The target was an NAD(P)-binding domain-containing protein from an Acidimicrobiia bacterium. Its binding site comprised strands, helices and loops carrying several acidic side chains. The binder was an antibody Fv.

Target sequence: MDLPQRRHQCIRYPLPATRNPPPAKKRMSGPPGAGSGERPAITGPGAPGRRYRPQMPVIVVGADTELGREVAAALTARDGEVRAFVTDPSSADPLRALGIKVAVGDVSDASHIEGAAHDVFSAVLLSEAASDDRERSFAASYEEVVSAWKQGVIEAGAKRILWIGPEPMPGSLETGVECASIDSSALSAGEVASEAVRLDDLADLDNP

Starting design: VH: EVQLQESGPSLVKPSQTLSLTCSVTGDDIDWEPRSWIRKFPGNKLEYMGYIHYFGGTYYHPSLKSRISITRDTSKNQHYLQLSSVTTEDTATYYCANWPFDYWGEGTLVTVSA VL: DIVLTQSPATLSVTPGDSVSLSCRASQSVRKRLHWYQQKSHESPRLLIKYAKKLQSGIPSRFSGSGSGTDFTLSINSVETEDFGMYFCQQSYGKISTFGGGTKLEIK

Computed backbone of the complex, before any changes:
């Protein structure tokens, strides 16, 4: 019975303090540009510059929480569609004023999550929205809400889950979806938002 | 203010396809699930199906072979098509949003030879 | 499909009476059970979400209770404007379903 050993735990940020690595070469900064060319990057002519990830939407589940609003707002600093998922319709207009696409739905309903997450690259999941007592009066447990979120975003074909909360995401994530976890108890709201943007920008979640 | 309005024929012959339009104002149809519900004579309601935020659909199993729900986001409209109708499809047809706060006025469709 | 059975089919009352309408599900729907009112010539109106959450603008004489398979809509001191049809709806299954309705009519 090897199921517990096959489960992936999302890398949790900030990383524990590490010793300075040996002076192994980082993937090096390239040599200085040759002589006369002032190419801004080593991208080929006529092609778009190298991108961190495919240009696909990002969705923030729990965007009607204080931390979720800050994360969603920070994500708007980049090109691409930012979506918010809220249950309270009164949260929608302030987010829409920032250029965010706001889906209104039942946060505990996997089919609503799946529908809103259509074609997203990353799903940012705010744990507070799963543990809100108002929402839990409509769902059996925090764990059932989180299970519904995972089911919904996986069925929608999301490539990445970014979990935000004071505790790691409960349960396992077994297949084809990258994940990272941001410790909201160890970081300020601004730092959480900056980390979410950084992790969403990555082409893949490499081990640092 | 959100408003929903059904439109389409009030009389359809058996074996034809029933086509209805729901026009939405004051809201963007991409961002809430959009449903079709019908009420039969005798006050029985049937949830027919819905189209999700970006085009995914779910249909009542008894209708799955005959129903299509589609949308045109540039017109802010969504559509119901029900093929091969019989007199048993005579009903008042409604469109509604989630969280089901807003319903259209309903349109009576009679299927009769 | 999850079947919702409403009883009674018709309830005849005098204004001022207090009444209870029953909705029973064929399997647990947890708290994902909603109540609607439909008066003649009107569209359905949402009264209660998630078994017991009274919606904004609905009079406090309406209340809901239950979870799992057995649910009740209560109207304390029925008013003349309350006569009409009442439906329950479940949103637990992938496809939502409605109950057969209870007609509340004047005695």
């Amino acid at each position: 019975m090897d199921l517990p050993q096959r489960r992936h735990q999302c890398i949790r940020y900030p990383l524990p303090a590490t010793r300075n690595p040996p002076p192994a070469k980082k993937r090096m900064s390239g040599p200085p540009g040759a002589g006369s060319g002032e190419r801004p990057a080593i991208t080929g002519p006529g092609a778009p510059g190298r991108r961190y990830r495919p240009q696909m939407p990002v969705i923030v589940v729990g965007a009607d929480t204080e931390l979720g609003r800050e994360v969603a707002a920070a994500l708007t600093a980049r090109d691409g569609e930012v979506r918010a998922f809220v249950t309270d319709p009164s949260s929608a207009d302030p987010l829409r004023a920032l250029g965010i696409k706001v889906a209104v739905g039942d946060v505990s309903d996997a089919s609503h999550i799946e529908g809103a997450a259509h074609d997203v690259f990353s799903a940012v999941l705010l744990s507070e929205a799963a543990s809100d007592d108002r929402e839990r009066s409509f769902a059996a447990s925090y764990e059932e809400v989180v299970s519904a979120w995972k089911q919904g975003v996986i069925e929608a074909g999301a490539k990445r889950i970014l979990w935000i909360g004071p505790e790691p995401m409960p349960g396992s994530l077994e297949t084809g979806v990258e994940c990272a976890s941001i410790d909201s108890s160890a970081l300020s709201a601004g730092e959480v938002a900056s980390e979410a943007v950084r992790l969403d920008d990555l082409a893949d979640l490499d081990n640092p | 203010e959100v408003q929903l309005q059904e439109s389409g024929p009030s009389l359809v012959k058996p074996s034809q396809t029933l086509s209805l339009t729901c026009s939405v104002t004051g809201d963007d149809i991409d961002w809430e699930p959009r449903s079709w519900i019908r009420k039969f004579p005798g006050n029985k309601l049937e949830y027919m199906g819905y189209i999700h935020y970006f085009g995914g659909t779910y249909y009542h199993p008894s209708l799955k072979s005959r129903i299509s729900i589609t949308r045109d986001t540039s017109k802010n409209q969504h559509y119901l098509q029900l093929s091969s109708v019989t007199t048993e499809d005579t009903a008042t047809y409604y469109c509604a949003n989630w969280p089901f706060d807003y319903w259209g006025e309903g349109t009576l469709v009679t299927v009769s030879a | 499909d999850i079947v919702l059975t409403q009883s009674p089919a018709t309830l005849s009352v005098t204004p001022g009476d207090s009444v209870s309408l029953s909705c029973r599900a064929s399997q647990s729907v947890r708290k994902r059970l909603h109540w609607y009112q439909q008066k003649s010539h009107e569209s359905p109106r949402l009264l209660i979400k998630y078994a017991k959450k009274l919606q904004s603008g609905i009079p406090s004489r309406f209340s809901g209770s239950g979870s799992g398979t057995d649910f009740t809509l209560s109207i304390n001191s029925v008013e003349t404007e309350d006569f009409g049809m009442y439906f329950c709806q479940q949103s637990y299954g992938k496809i939502s379903t409605f109950g057969g309705g209870t007609k509340l009519e004047i005695k």

Binder residues are marked HC (heavy chain) or LC (light chain), unmarked residues belong to the target, and numbering is sequential along each chain. All structures and outcomes were computed from models of the interface, and none was measured.

In the starting model, the HC covered target residues K101 to V104 and the helix around H112, while the LC reached D106, D109, F138 and E144.

## Design 1: LC R32F/Y50D

The LC R32F/Y50D variant was compared with the starting design, the initial running best, and its predicted binding was worse. LC R32 had formed salt bridges with target D106 and D109, and LC Y50 had hydrogen-bonded to D106 and rested on F138. The variant could not be placed reliably. Removing a positive charge and adding a negative one probably suited this acidic loop poorly.

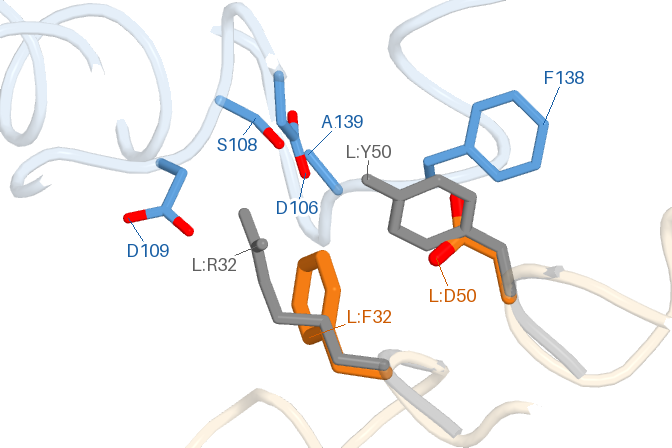
LC R32F/Y50D laid onto the earlier pose near target D106, D109 and F138, with old side chains gray, new ones orange and target residues blue. Here and below, any dashes link polar atoms that lie close in one sampled model; the discussion ignores those that don't recur across predictions.

## Design 2: HC Y53P/LC K31R

HC Y53P/LC K31R was predicted to strengthen binding and became the running best. HC Y53 had lain against target F85, A103 and the H112 helix and hydrogen-bonded to the V104 backbone, whereas proline made no lasting contact. The pose shifted, however: HC P33 and HC H52 gained contacts with H112, and HC Y50 bonded to the S111 backbone. LC R31 only grazed F138, where lysine had made no stable contact. Removing the bulky ring may have let its neighbors settle against the helix.

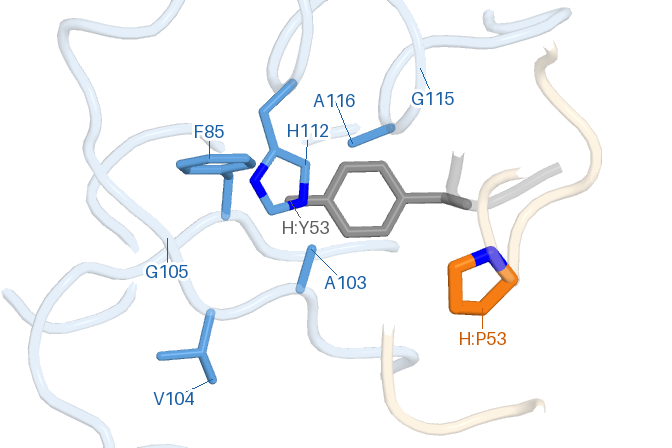
HC Y53P with target F85, A103, V104, H112 and A116.

## Design 3: HC G56Y/LC Y50L

The HC G56Y/LC Y50L variant was expected to bind more tightly than the running best and was carried forward. HC G56 had only brushed target G115 and H118, while tyrosine provided a ring to pack against H118. LC L50 preserved the nonpolar contact that tyrosine had made with F138. The pose moved, and HC E32 gained a salt bridge with R136. The mutations' separate contributions were not resolved.

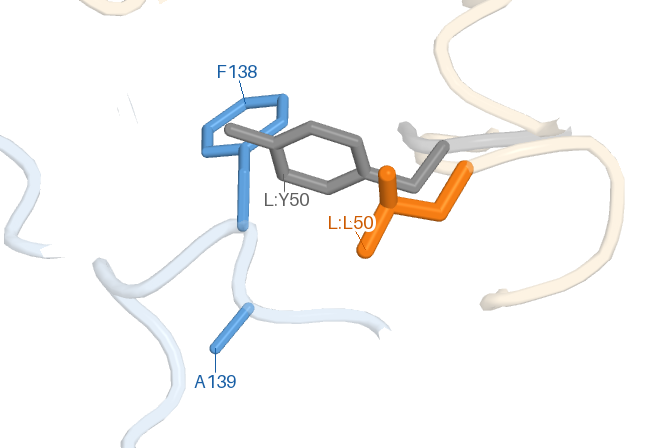
LC Y50L near target F138 and A139, with the old binder laid onto the new pose.

## Design 4: LC R32Q/L50E

When LC R32Q/L50E was assessed against the running best, its modelled binding was worse, and it was dropped. LC Q32 lost the arginine's hydrogen bond to target S108, and LC E50 gave up packing on F138 for a faint contact with S137. In the shifted pose, HC E32 and HC D101 also lost their salt bridges with R136. As in design 1, a more negative LC probably matched the acidic surface less well.

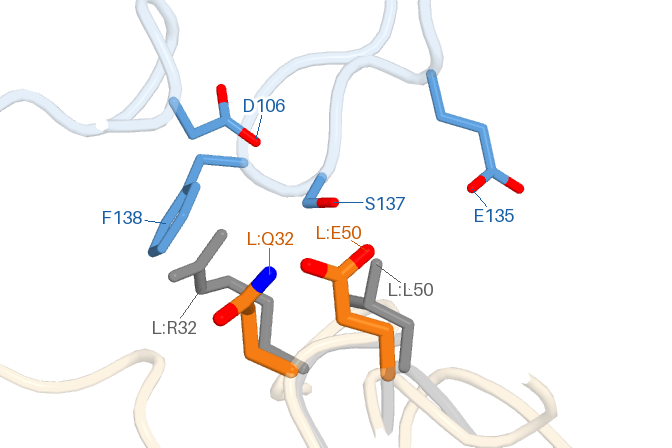
LC R32Q/L50E near target D106, E135, S137 and F138, with the old binder laid onto the new pose.

## Design 5: HC W98N

In the computational screen, HC W98N was predicted to strengthen binding, and it was kept. Tryptophan had packed against target D109 and H112. Asparagine instead hydrogen-bonded to D109, and HC H52 regained a hydrogen bond to H112. A small amide plausibly suited these polar neighbors better than a large, mostly nonpolar ring.

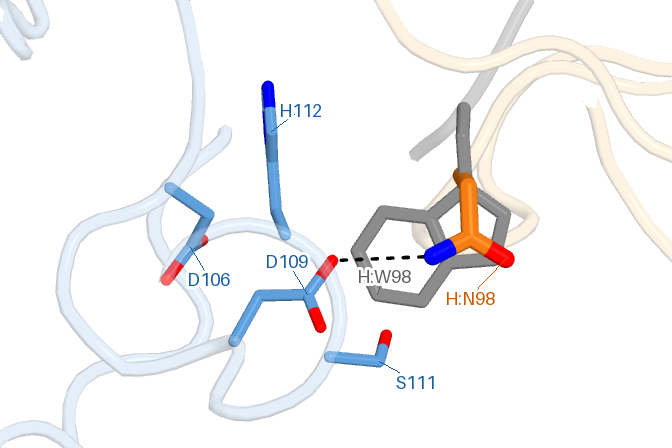
HC W98N with target D106, D109, S111 and H112.

## Design 6: HC F54W/LC K49Y

The HC F54W/LC K49Y variant was expected to bind far less tightly than the running best and was discarded. HC F54 had nestled among target R83, K101, V102, A103 and A116. The framework residue LC K49 had hydrogen-bonded to the backbone of E135, R136 and S137. No dependable pose emerged for the variant. Tryptophan may have been too large, or tyrosine unable to replace the lysine's backbone bonds.

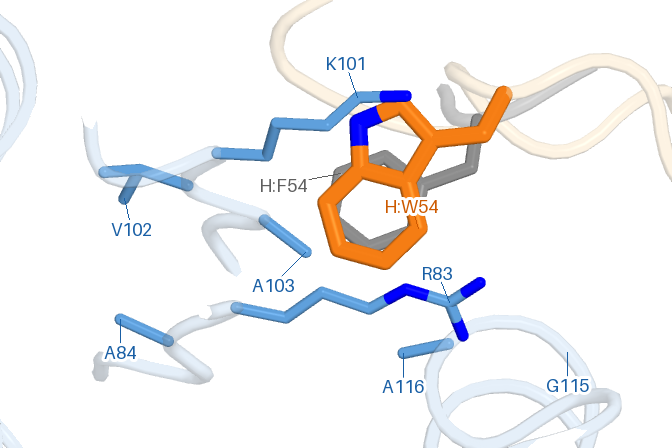
HC F54W with target R83, K101, V102, A103 and A116.

## Design 7: HC P53Y

The reversion HC P53Y was compared with the running best, and its predicted binding was far worse, so proline stayed. Proline had scarcely touched target H112, whereas tyrosine recovered its broad packing and its bond to the V104 backbone. Yet HC Y50 lost its hydrogen bond to the S111 backbone, and HC H52 switched its bonding from H112 to S111. This single mutation suggested that the neighbors' hold on the helix mattered more than the tyrosine's own contacts.

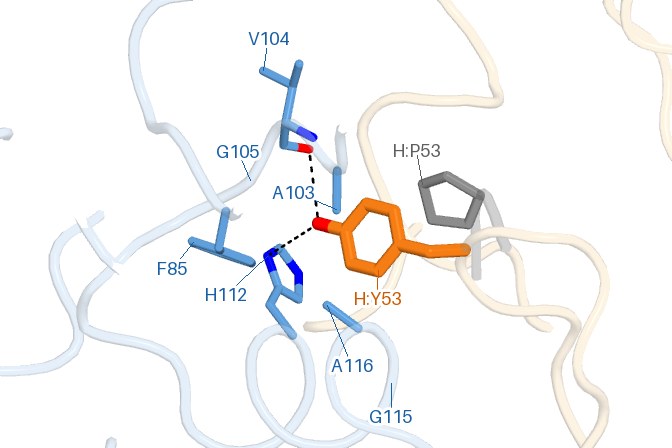
HC P53Y with target F85, A103, V104, H112 and A116.

## Design 8: LC L50P/L54V

LC L50P/L54V was predicted to weaken binding and was not retained. LC P50 kept the leucine's contact with target F138 but not with A140, and LC V54 lost a marginal contact with E135. Although LC R31 gained a salt bridge with E144, hydrogen bonds from HC Y50 to S111 and from HC N98 to D109 disappeared. Proline may have covered the target loop less well, but it was not tested alone.

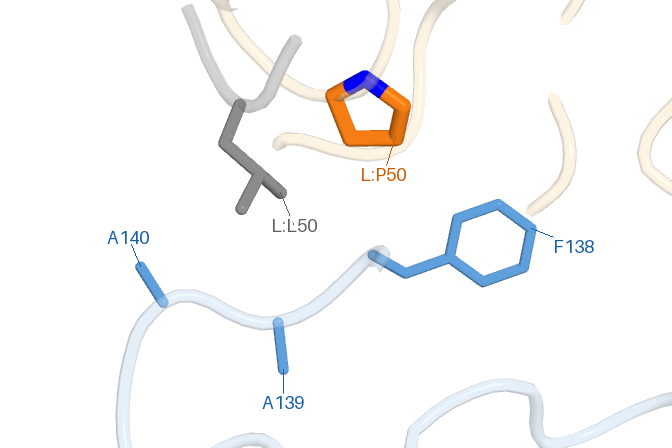
LC L50P with target F138, A139 and A140.

## Design 9: HC D28Y/W31S

The HC D28Y/W31S variant was modelled as binding more tightly than the running best and replaced it. HC W31 had by then only skimmed target V104, while HC S31 formed a backbone-to-backbone hydrogen bond with it. A smaller side chain may have eased the main chain's approach to the strand. HC D28 had lightly touched R136 and HC Y28 made no persistent contact, so its role remained unclear.

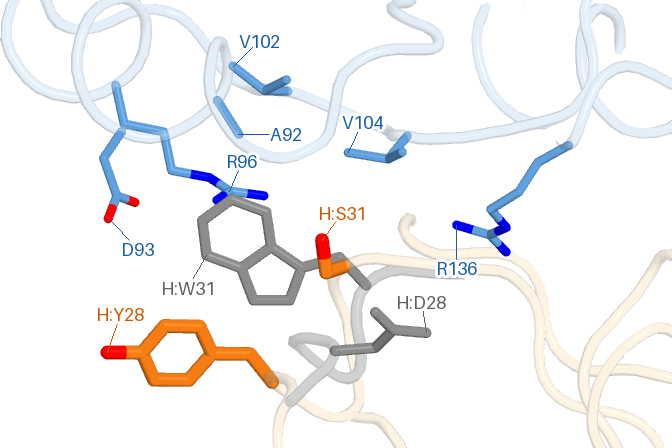
HC D28Y/W31S with target R96, V102, V104 and R136.

## Design 10: HC Y50V/Y102D

Set against the running best, HC Y50V/Y102D had worse computed binding and was dropped. HC Y50 had both packed against and hydrogen-bonded to target S111 and H112. Valine, short and lacking a hydroxyl, held neither. HC D102 lost the tyrosine's slight contact with R136. The pose shifted, separating HC H52 from H112 and breaking the salt bridge between HC E32 and R136. The lost helix contacts offered a likely explanation, though either mutation could have contributed.

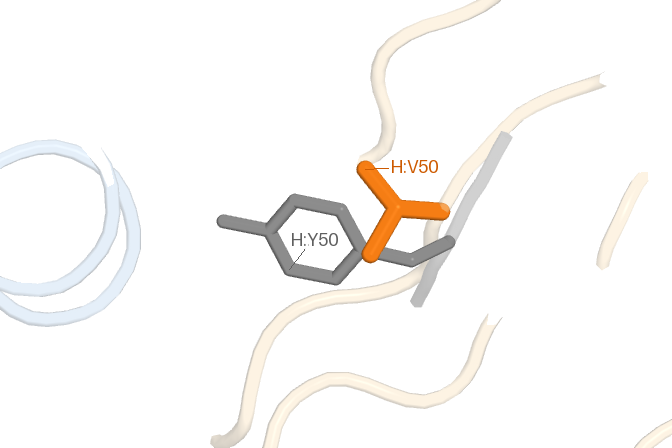
HC Y50V, with the old binder laid onto the new pose and no target residue near enough to be drawn.

## Design 11: HC P33V

HC P33V was predicted to weaken binding greatly, and the running best stood. Both proline and valine packed against target H112, so the contacts did not explain the result. The proline ring may have held the binder loop in a favorable shape.

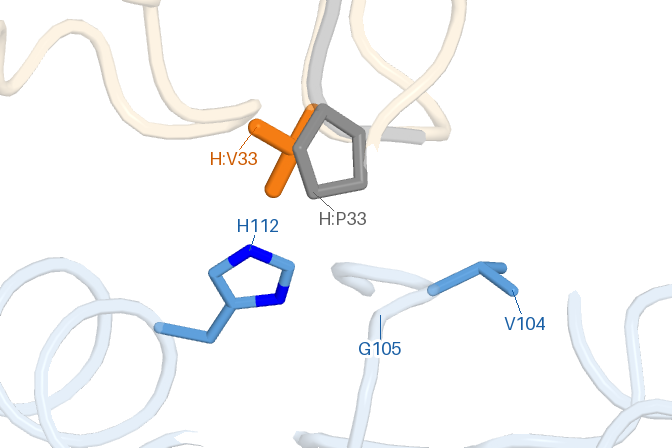
HC P33V with target V104, G105 and H112.

## Design 12: HC D101N/LC R32F

The HC D101N/LC R32F variant was expected to bind much less tightly than the running best and was set aside. HC D101 had formed a salt bridge with target R136. LC R32 had formed another with D106 and hydrogen-bonded to S108 and the F138 backbone. The variant's pose was uncertain, but neither neutral replacement could form a salt bridge, which probably contributed to the decline.

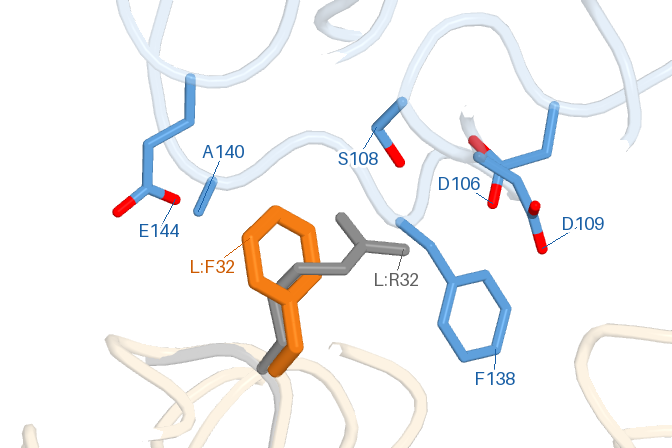
LC R32F laid onto the earlier pose near target D106, S108, D109 and F138.

## Design 13: HC Y58V/LC H34S

HC Y58V/LC H34S was evaluated against the running best, and its predicted binding was worse, so it was not kept. HC Y58 had rested on target S111 and E114 and bonded to the G115 backbone, while LC H34 had packed against F138. Their replacements barely reached S111 and F138, respectively. Gains elsewhere, including a salt bridge from HC D30 to R96, apparently did not compensate for the shorter side chains.

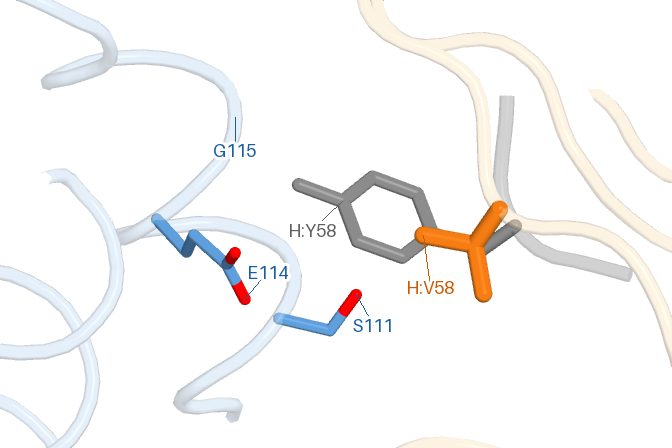
HC Y58V with target S111, E114 and G115.

## Design 14: HC H52W

HC H52W was predicted to weaken binding sharply and was discarded. Histidine had packed along the target helix and hydrogen-bonded to the backbone of H112 and A116. Tryptophan still touched H112 and G115 but made neither bond. The pose moved, taking HC Y50 off S111 and HC P99 off D106, which suggested that the larger ring did not fit the existing arrangement.

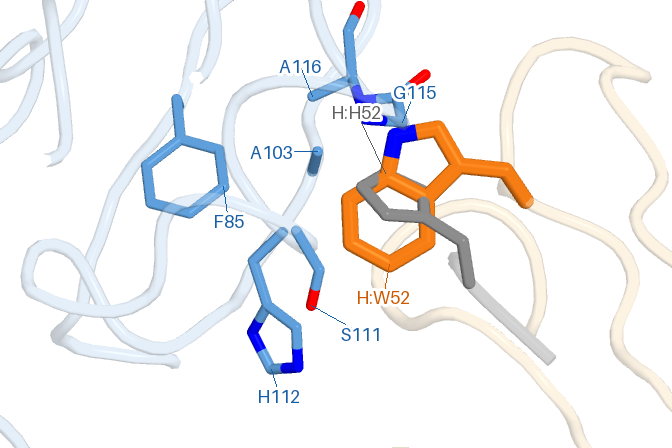
HC H52W with target S111, H112, G115 and A116.

## Final design and target preferences

Design 9 was the best overall, with predicted binding far better than that of the starting design. It carried HC D28Y/W31S/Y53P/G56Y/W98N and LC K31R/Y50L.

Final design: VH: EVQLQESGPSLVKPSQTLSLTCSVTGDYIDSEPRSWIRKFPGNKLEYMGYIHPFGYTYYHPSLKSRISITRDTSKNQHYLQLSSVTTEDTATYYCANNPFDYWGEGTLVTVSA VL: DIVLTQSPATLSVTPGDSVSLSCRASQSVRRRLHWYQQKSHESPRLLIKLAKKLQSGIPSRFSGSGSGTDFTLSINSVETEDFGMYFCQQSYGKISTFGGGTKLEIK

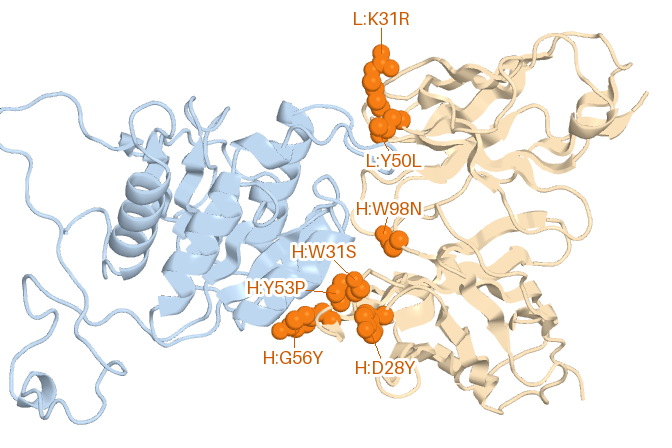
The whole final complex, with the target pale blue, the binder pale orange and side chains that differ from the start as orange spheres.

The predictions favored a close, hydrogen-bonded fit around target H112. Single mutations gave the clearest evidence, supporting proline at HC 33 and HC 53, a compact polar ring at HC 52 and a small amide at HC 98. Paired mutations pointed less directly to tyrosines at HC 50, HC 56 and HC 58 along the helix, and to HC F54 and a small residue at HC 31 against the strands.

At the target's loops, the favored designs matched charges, pairing LC R32 with D106, and HC E32 and HC D101 with R136. They also surrounded F138 with LC H34, LC K49 and the nonpolar LC L50. The predictions argued against removing these charges, placing an acid at LC 50, shortening the helix-facing tyrosines, or adding bulk at HC 52, HC 53 or HC 98, even where the larger side chain made more contacts of its own.